Client: The target is the DUF447 family protein from Ignisphaera aggregans.

Target sequence: MTMINSIERLLYIIMSEKSIVFESQFASFNIVFMSWLYEEFAKKSLSVCINGDSQILEFAWRLCGSNLVNNVCIPNANFEVAVILSNDAEKYFNTNAKTVIYILSRKASVRSMGMGQARYYEVRRVDDNVYTIVRKDHGRLMEYYVVKVSKCMLLDYQLPQEVVKICTILREMVEMSGGSVKAHDFLKHLVKVYKFNRENAMNAIRYAIQLNLIEYSNGYLTPK

Starting minibinder: MTERERDLRQIKRVIRRYDFWDFEPLLKRLEKEGFTVPREEAFELTLEVLREMINGEDDEDEA

Predicted starting complex, target first:
């Protein structure tokens, strides 16, 4: 059963780690995430510095505020947290901080940095302003966050009520049947028993699959 | 539809399709698809698209 963690937990985990990688190719997420990390750690009175690729950092400054521009990582200065937004993260290996957070889009950069032991997250886009942040260990889901990007803030995404409801119903049906359920039968059940509009039910199922709450394979649905 | 609105729509479409990390690769992709806006203007248009994507859902149904 997939448990969705709060981003407050993610923040606490980050503070306990030395090196963390977020693999994300989505500029809008990366800009907001960096701004959110800066603001959240600043609220905790932690010294935070920023570095990275100049053009994406300029987008961040223009979109989310001038405070980012005043906190560049300086050689030989001590910081508690560094946020590095770069595909050439190797340039920043000597950043002097207790915790270094790398936001990057290339898996090759992670491998060349010797970051095989770093806490590693993958970011996926589910909707224009909705993303998932995932950590797996040997294929097993260890952490799962669903977030909304809005006004330079990162917020826990409140799942649509219909999505929550259909996931609950599917879990109950799978428990009774002892296995997966045909998607067609599930859809008919939602419409007939729970009086869902058919199109709304289909959309909710599709969205649940995009959110990795339901697995679809060969016409069958399985709760995750 | 104005020329500016057309350019913004094209930039948004490319960003949604190909993802981007940095402006220069995005600009090269746009140029391959026939985008002819000068670089400095393209940067400002891209900034506007990102602002829309970060702050609003107003144009999400206009693909």
């Amino acid at each position: 059963m997939t448990m969705i963690n709060s981003i407050e937990r993610l923040l606490y985990i980050i503070m306990s780690e030395k090196s963390i990688v977020f693999e994300s190719q989505f500029a809008s997420f990366n800009i907001v995430f960096m701004s959110w990390l800066y603001e959240e750690f600043a609220k905790k009175s932690l010294s935070v510095c920023i570095n990275g690729d100049s053009q994406i950092l300029e987008f961040a400054w223009r979109l989310c505020g001038s405070n980012l521009v005043n906190n560049v990582c300086i050689p030989n200065a001590n910081f508690e947290v560094a946020v590095i937004l770069s595909n050439d993260a190797e340039k920043y290996f000597n950043t002097n901080a207790k915790t270094v957070i790398y936001i990057l889009s290339r898996k090759a950069s992670v491998r060349s940095m010797g970051m095989g032991q770093a806490r590693y997250y993958e970011v996926r886009r589910v909707d224009d302003n909705v993303y998932t942040i995932v950590r797996k260990d040997h294929g097993r889901l260890m952490e799962y966050y669903v977030v909304k990007v809005s006004k330079c803030m990162l917020l826990d995404y409140q799942l649509p009520q219909e999505v929550v409801k259909i996931c609950t119903i599917l879990r109950e049906m799978v428990e009774m049947s002892g296995g997966s359920v045909k998607a067609h039968d599930f859809l008919k059940h939602l419409v007939k028993v729970y009086k869902f509009n058919r199109e709304n039910a289909m959309n909710a199922i599709r969205y649940a699959i995009q959110l990795n709450l339901i697995e679809y394979s060969n016409g069958y649905l399985t709760p995750k | 539809m104005t020329e500016r609105e057309r350019d913004l729509r094209q930039i948004k479409r490319v960003i949604r399709r190909y993802d981007f990390w940095d402006f220069e690769p995005l600009l090269k992709r746009l140029e391959k698809e026939g985008f002819t806006v000068p670089r400095e203007e393209a940067f400002e248009l891209t900034l506007e698209v990102l602002r829309e994507m970060i702050n609003g859902e107003d144009d999400e149904d206009e693909a």

Consultant: All structures and outcomes here are predicted rather than measured, so real binding may differ.

Client: Do E57S and E60S together weaken the binder?

Consultant: No, predicted binding is equivalent. Both sit in the binder's third helix. E57 only grazes target K148, and neither E60 nor the serines make steady contact, so these charges seem dispensable. The starting design remains the parent sequence.

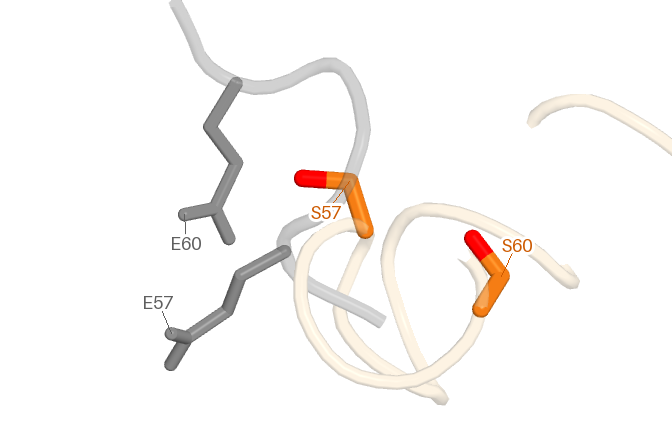
E57S and E60S, with old side chains gray and new ones orange; target residues, otherwise blue, are too distant to appear. Throughout, dashed lines are the polar contacts of just the one model drawn; the text counts only contacts that most of the models share.

Client: Is the candidate with R39Q and E57P better, worse or the same?

Consultant: About the same in the model, so neither is kept. In the third helix, binder position 39 brushes target Q55 either way, and the proline loses the faint touch on target K148. Binder E24 also loses its hydrogen bond to target Q55, at no evident cost.

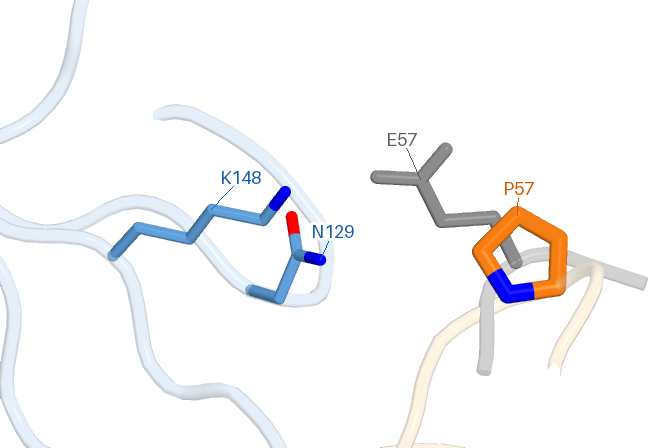
E57P with target N129 and K148.

Client: Consider R51L. Does it raise, lower or preserve binding?

Consultant: It lowers predicted binding. Arginine and leucine both rest against target L63 from the third helix, so the contacts don't explain the decline. The binder keeps R51.

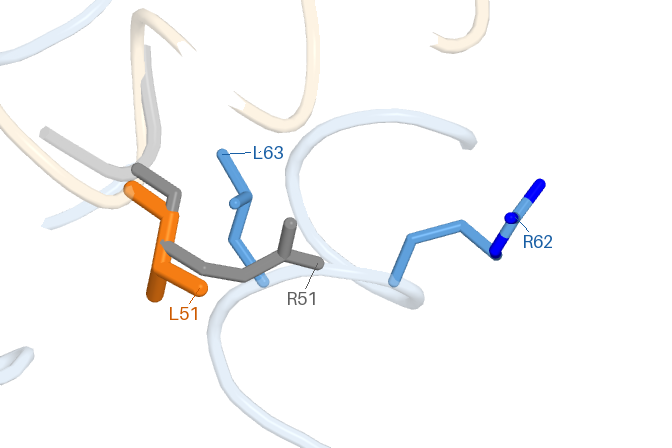
R51L with target R62 and L63.

Client: Does E60N gain or lose affinity relative to the parent sequence?

Consultant: Neither, by prediction. This third-helix position has no stable contact before or after. Binder I54 picks up target V149, without apparent benefit, and the parent sequence stands.

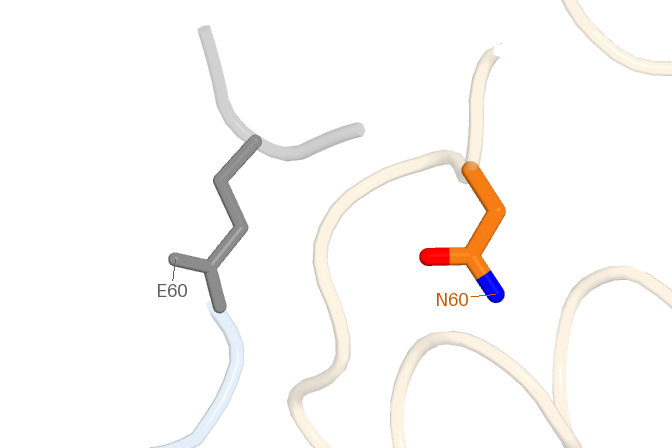
E60N, with no target residue near enough to draw.

Client: If we introduce D19M and W21I, should we expect improvement?

Consultant: No, expect a decline. Both lie in the loop after the binder's first helix. D19 lies against target Q25 and F26 and forms a salt bridge with target R125, whereas methionine contacts target A27. Isoleucine keeps target L85, L104 and S105, but loses tryptophan's contact with S86, N87 and I103 and its hydrogen bond to D53. Binder R16's backbone hydrogen bond to target R125 also goes. Either substitution could be responsible, and neither is kept.

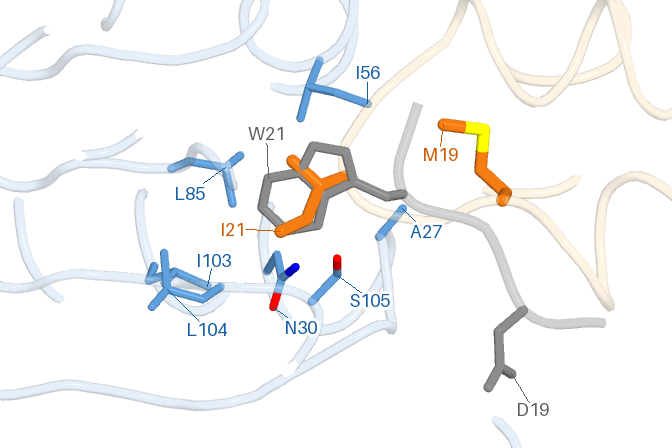
W21I and D19M with target A27, L85, I103, L104 and S105.

Client: Does W21Y make this a weaker binder?

Consultant: Not weaker; it is predicted to be stronger. Tyrosine gives up the hydrogen bond to target D53 but retains the packing against target L85 to N87 and I103 to S105. It adds hydrogen bonds to the target backbone at S86 and I103, and pairs backbone to backbone with target Q25. A ring tipped with a hydroxyl probably suits this mix of nonpolar side chains and accessible backbone. This becomes the parent sequence.

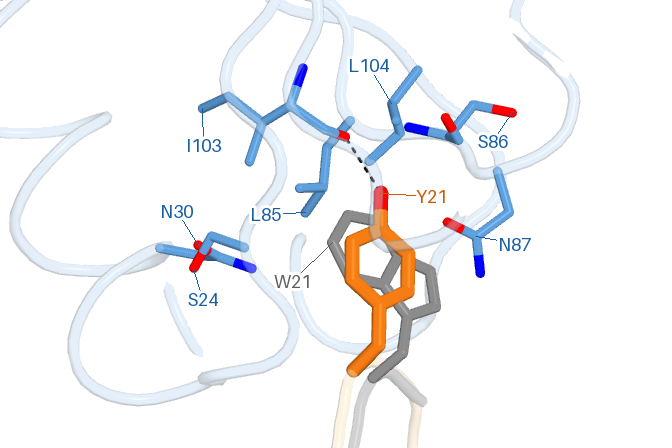
W21Y with target L85, S86, N87, I103 and L104.

Client: Is the candidate with F20E and F43V better, worse or the same as that parent sequence?

Consultant: The same, as modelled, so neither is adopted. In the binder's loop, F20 packs against target A27 and F59 and makes backbone hydrogen bonds with target Q25 and A27; glutamate only skims Q25 and A27. In the third helix, F43V keeps target F59 but loses E58. Binder D19 gains hydrogen bonds to the backbone of target A27, which may compensate.

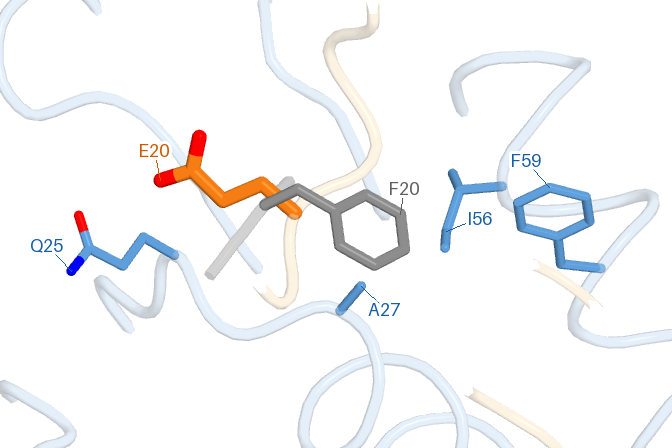
F20E with target Q25, A27, I56 and F59.

Client: Consider V14L with D22S. Do they raise, lower or preserve binding?

Consultant: They raise predicted binding. Binder position 14, in the first helix, has no steady target contact either way, while loop position 22 stays lightly in touch with target D53 and I56. Serine may relieve repulsion from the acidic D53, and binder I15 gains a backbone hydrogen bond to target R125. Neither substitution can be credited alone; both join W21Y in the parent sequence.

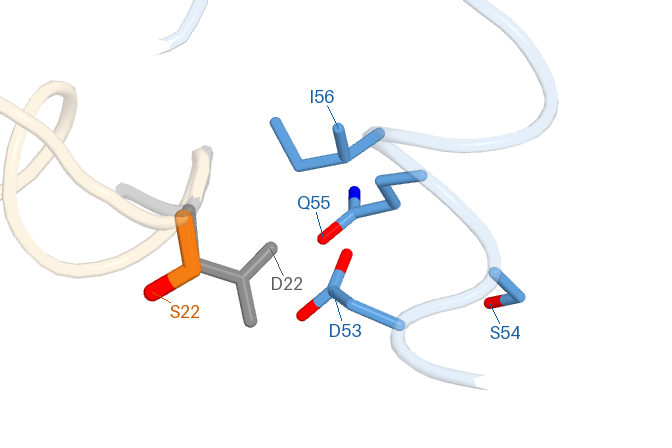
D22S with target D53, S54, Q55 and I56.

Client: Does F43L gain or lose affinity?

Consultant: It loses predicted affinity and is dropped. Binder F43 spans Q55, E58 and F59 on a target helix, while leucine misses E58. Reduced coverage may matter here, but the earlier valine also loses E58 without a net penalty alongside F20E, so that explanation is incomplete.

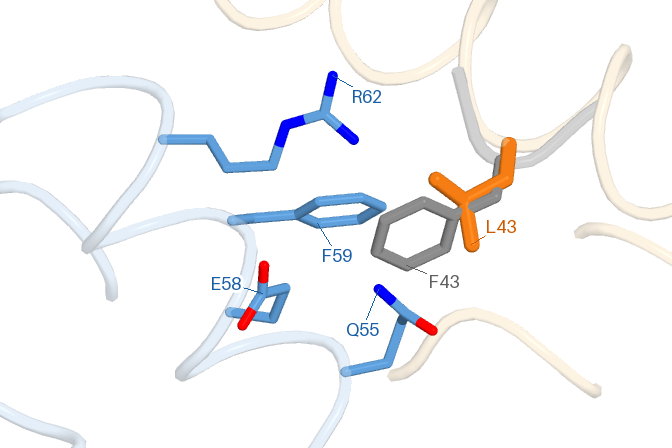
F43L with target Q55, E58, F59 and R62.

Client: Should we expect Y21H to improve the binder?

Consultant: No, expect no meaningful change. Histidine keeps most of tyrosine's packing and the hydrogen bond to target I103's backbone, but loses the target N87 contact and S86 hydrogen bond. Binder D19 gains a hydrogen bond to target A27, and binder F20 reaches target F59. A smaller polar ring seems adequate, though tyrosine stays.

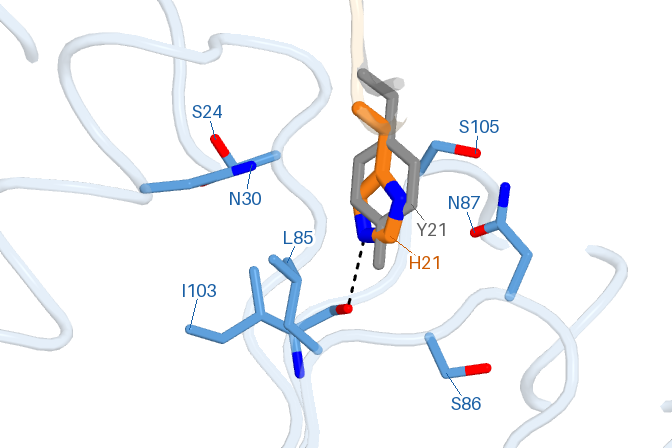
Y21H with target L85, S86, N87, I103 and S105.

Client: Do F20L and R39Y make a weaker binder?

Consultant: Yes, much weaker in the prediction. Leucine loses binder F20's backbone hydrogen bonds with target Q25 and A27 and hardly reaches either. Binder I15 loses its hydrogen bond to target R125, and binder Y21 its bond to target S86. The new tyrosine hydrogen-bonds to target Q55, but that doesn't rescue the pair, which is discarded.

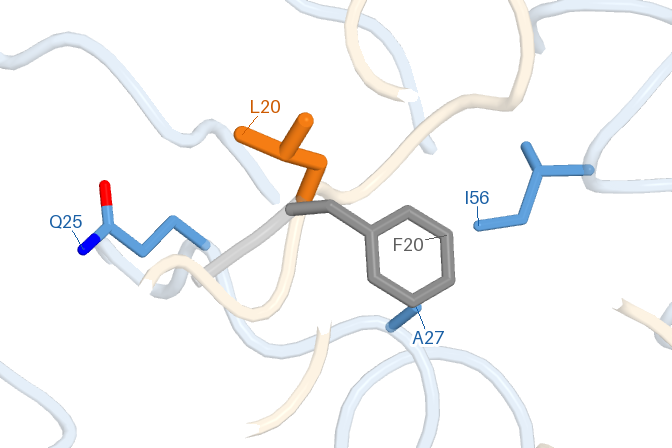
F20L, from the candidate with R39Y, with target Q25, A27 and I56.

Client: Is F20L with T2S better, worse or the same as the parent sequence?

Consultant: Far worse, as computed, and it is not kept. Binder position 2, near the chain's start, makes no lasting contact with either residue. Leucine packs against target A27 but again lacks the backbone pairing, and binder I15 and Y21 lose hydrogen bonds to target R125 and I103, respectively. Being common to both candidates, F20L is the likely cause.

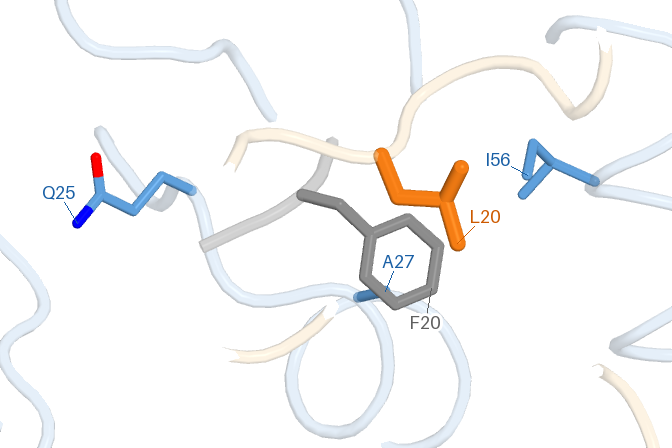
F20L, from the candidate with T2S, with target Q25, A27 and I56.

Client: Consider R39Q alone. Does it raise, lower or preserve binding?

Consultant: It preserves predicted binding. Either side chain only grazes target Q55, suggesting that this charge matters little. Binder F20 gains contact with target I56 and F59, while binder L50 loses target S28. The parent sequence is unchanged.

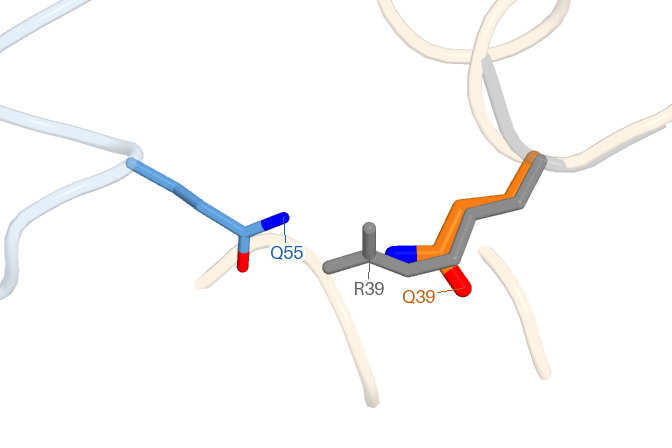
R39Q with target Q55.

Client: Does F20V gain or lose affinity?

Consultant: It loses a great deal of predicted affinity, so binder F20 stays. The backbone hydrogen bonds with target Q25 and A27 vanish, as does binder I15's to target R125. This substitution isolates position 20: phenylalanine may hold the loop in register in this parent sequence. That need could depend on context, since F20E with F43V is tolerated before V14L and D22S enter.

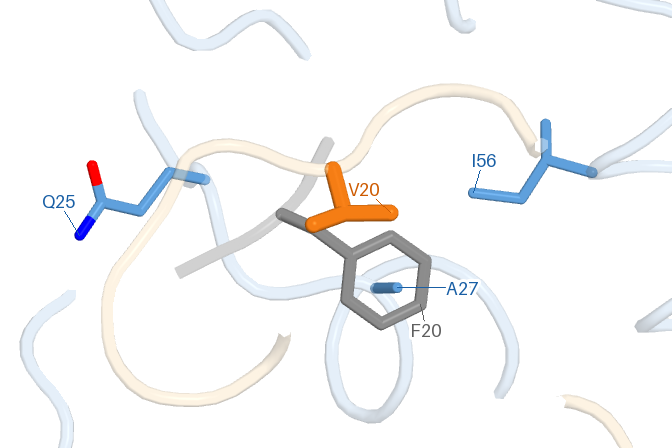
F20V with target Q25, A27 and I56.

Client: If we introduce R16L, should the binder improve?

Consultant: No, expect a decline. From the first helix, binder R16 makes a salt bridge with target D128 and a backbone hydrogen bond to target R125. Leucine loses both and merely rests against D128, probably a poor match for an acidic side chain. Arginine is retained.

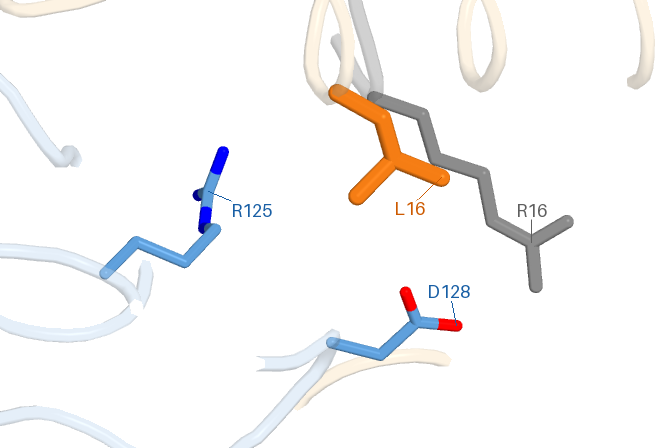
R16L with target R125 and D128.

Client: Do F20M and L50I weaken binding?

Consultant: Yes, the predicted loss is large. Methionine keeps the backbone hydrogen bond with target A27, but loses the packing there and the bond with target Q25. In the third helix, L50I retains target S28, F59 and L63 and adds I31. The lost contacts point toward F20M, though the pair cannot be separated. Neither is kept.

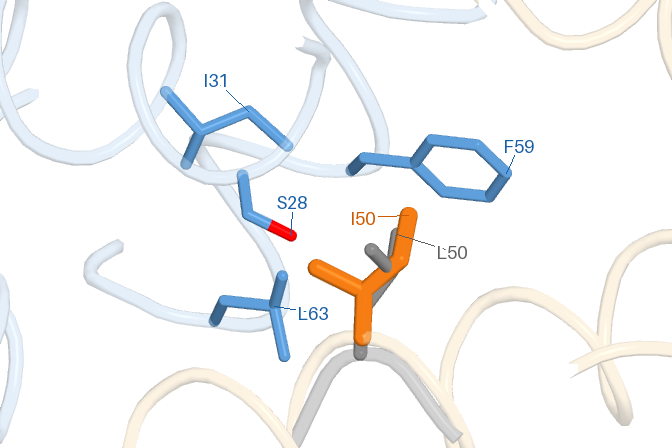
L50I with target S28, I31, F59 and L63.

Client: Which design is best overall?

Consultant: The one carrying V14L, W21Y and D22S. It is predicted to be far better than the start, with a confidently modelled interface.

Final sequence: MTERERDLRQIKRLIRRYDFYSFEPLLKRLEKEGFTVPREEAFELTLEVLREMINGEDDEDEA

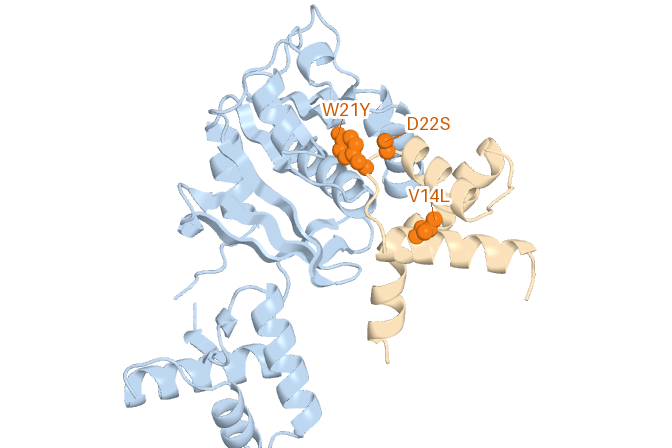
The final complex, with the target pale blue, the binder pale orange, and V14L, W21Y and D22S as orange spheres.

Client: What does this target want from a binder?

Consultant: The predictions favor a loop that hydrogen-bonds to the target's backbone. That means binder F20 beside target Q25 and A27, and a polar ring at binder position 21, tyrosine or comparably histidine, reaching target I103. They also favor binder S22 together with L14. Complementary charges flank the loop, with binder R16 meeting target D128 and binder D19 meeting target R125.

Along the third helix, binder F43, L47 and L50 cover the nonpolar patch at target F59 and L63, while binder E44 pairs with target R62 and binder I54 sits by target V32 and K151. Of these, only F43 is probed alone.

In this setting, the predictions argue against aliphatic replacements for binder F20, leucine at binder positions 16, 43 or 51, and D19M combined with W21I. The substitutions at binder positions 57 and 60, like R39Q, are expected to change little.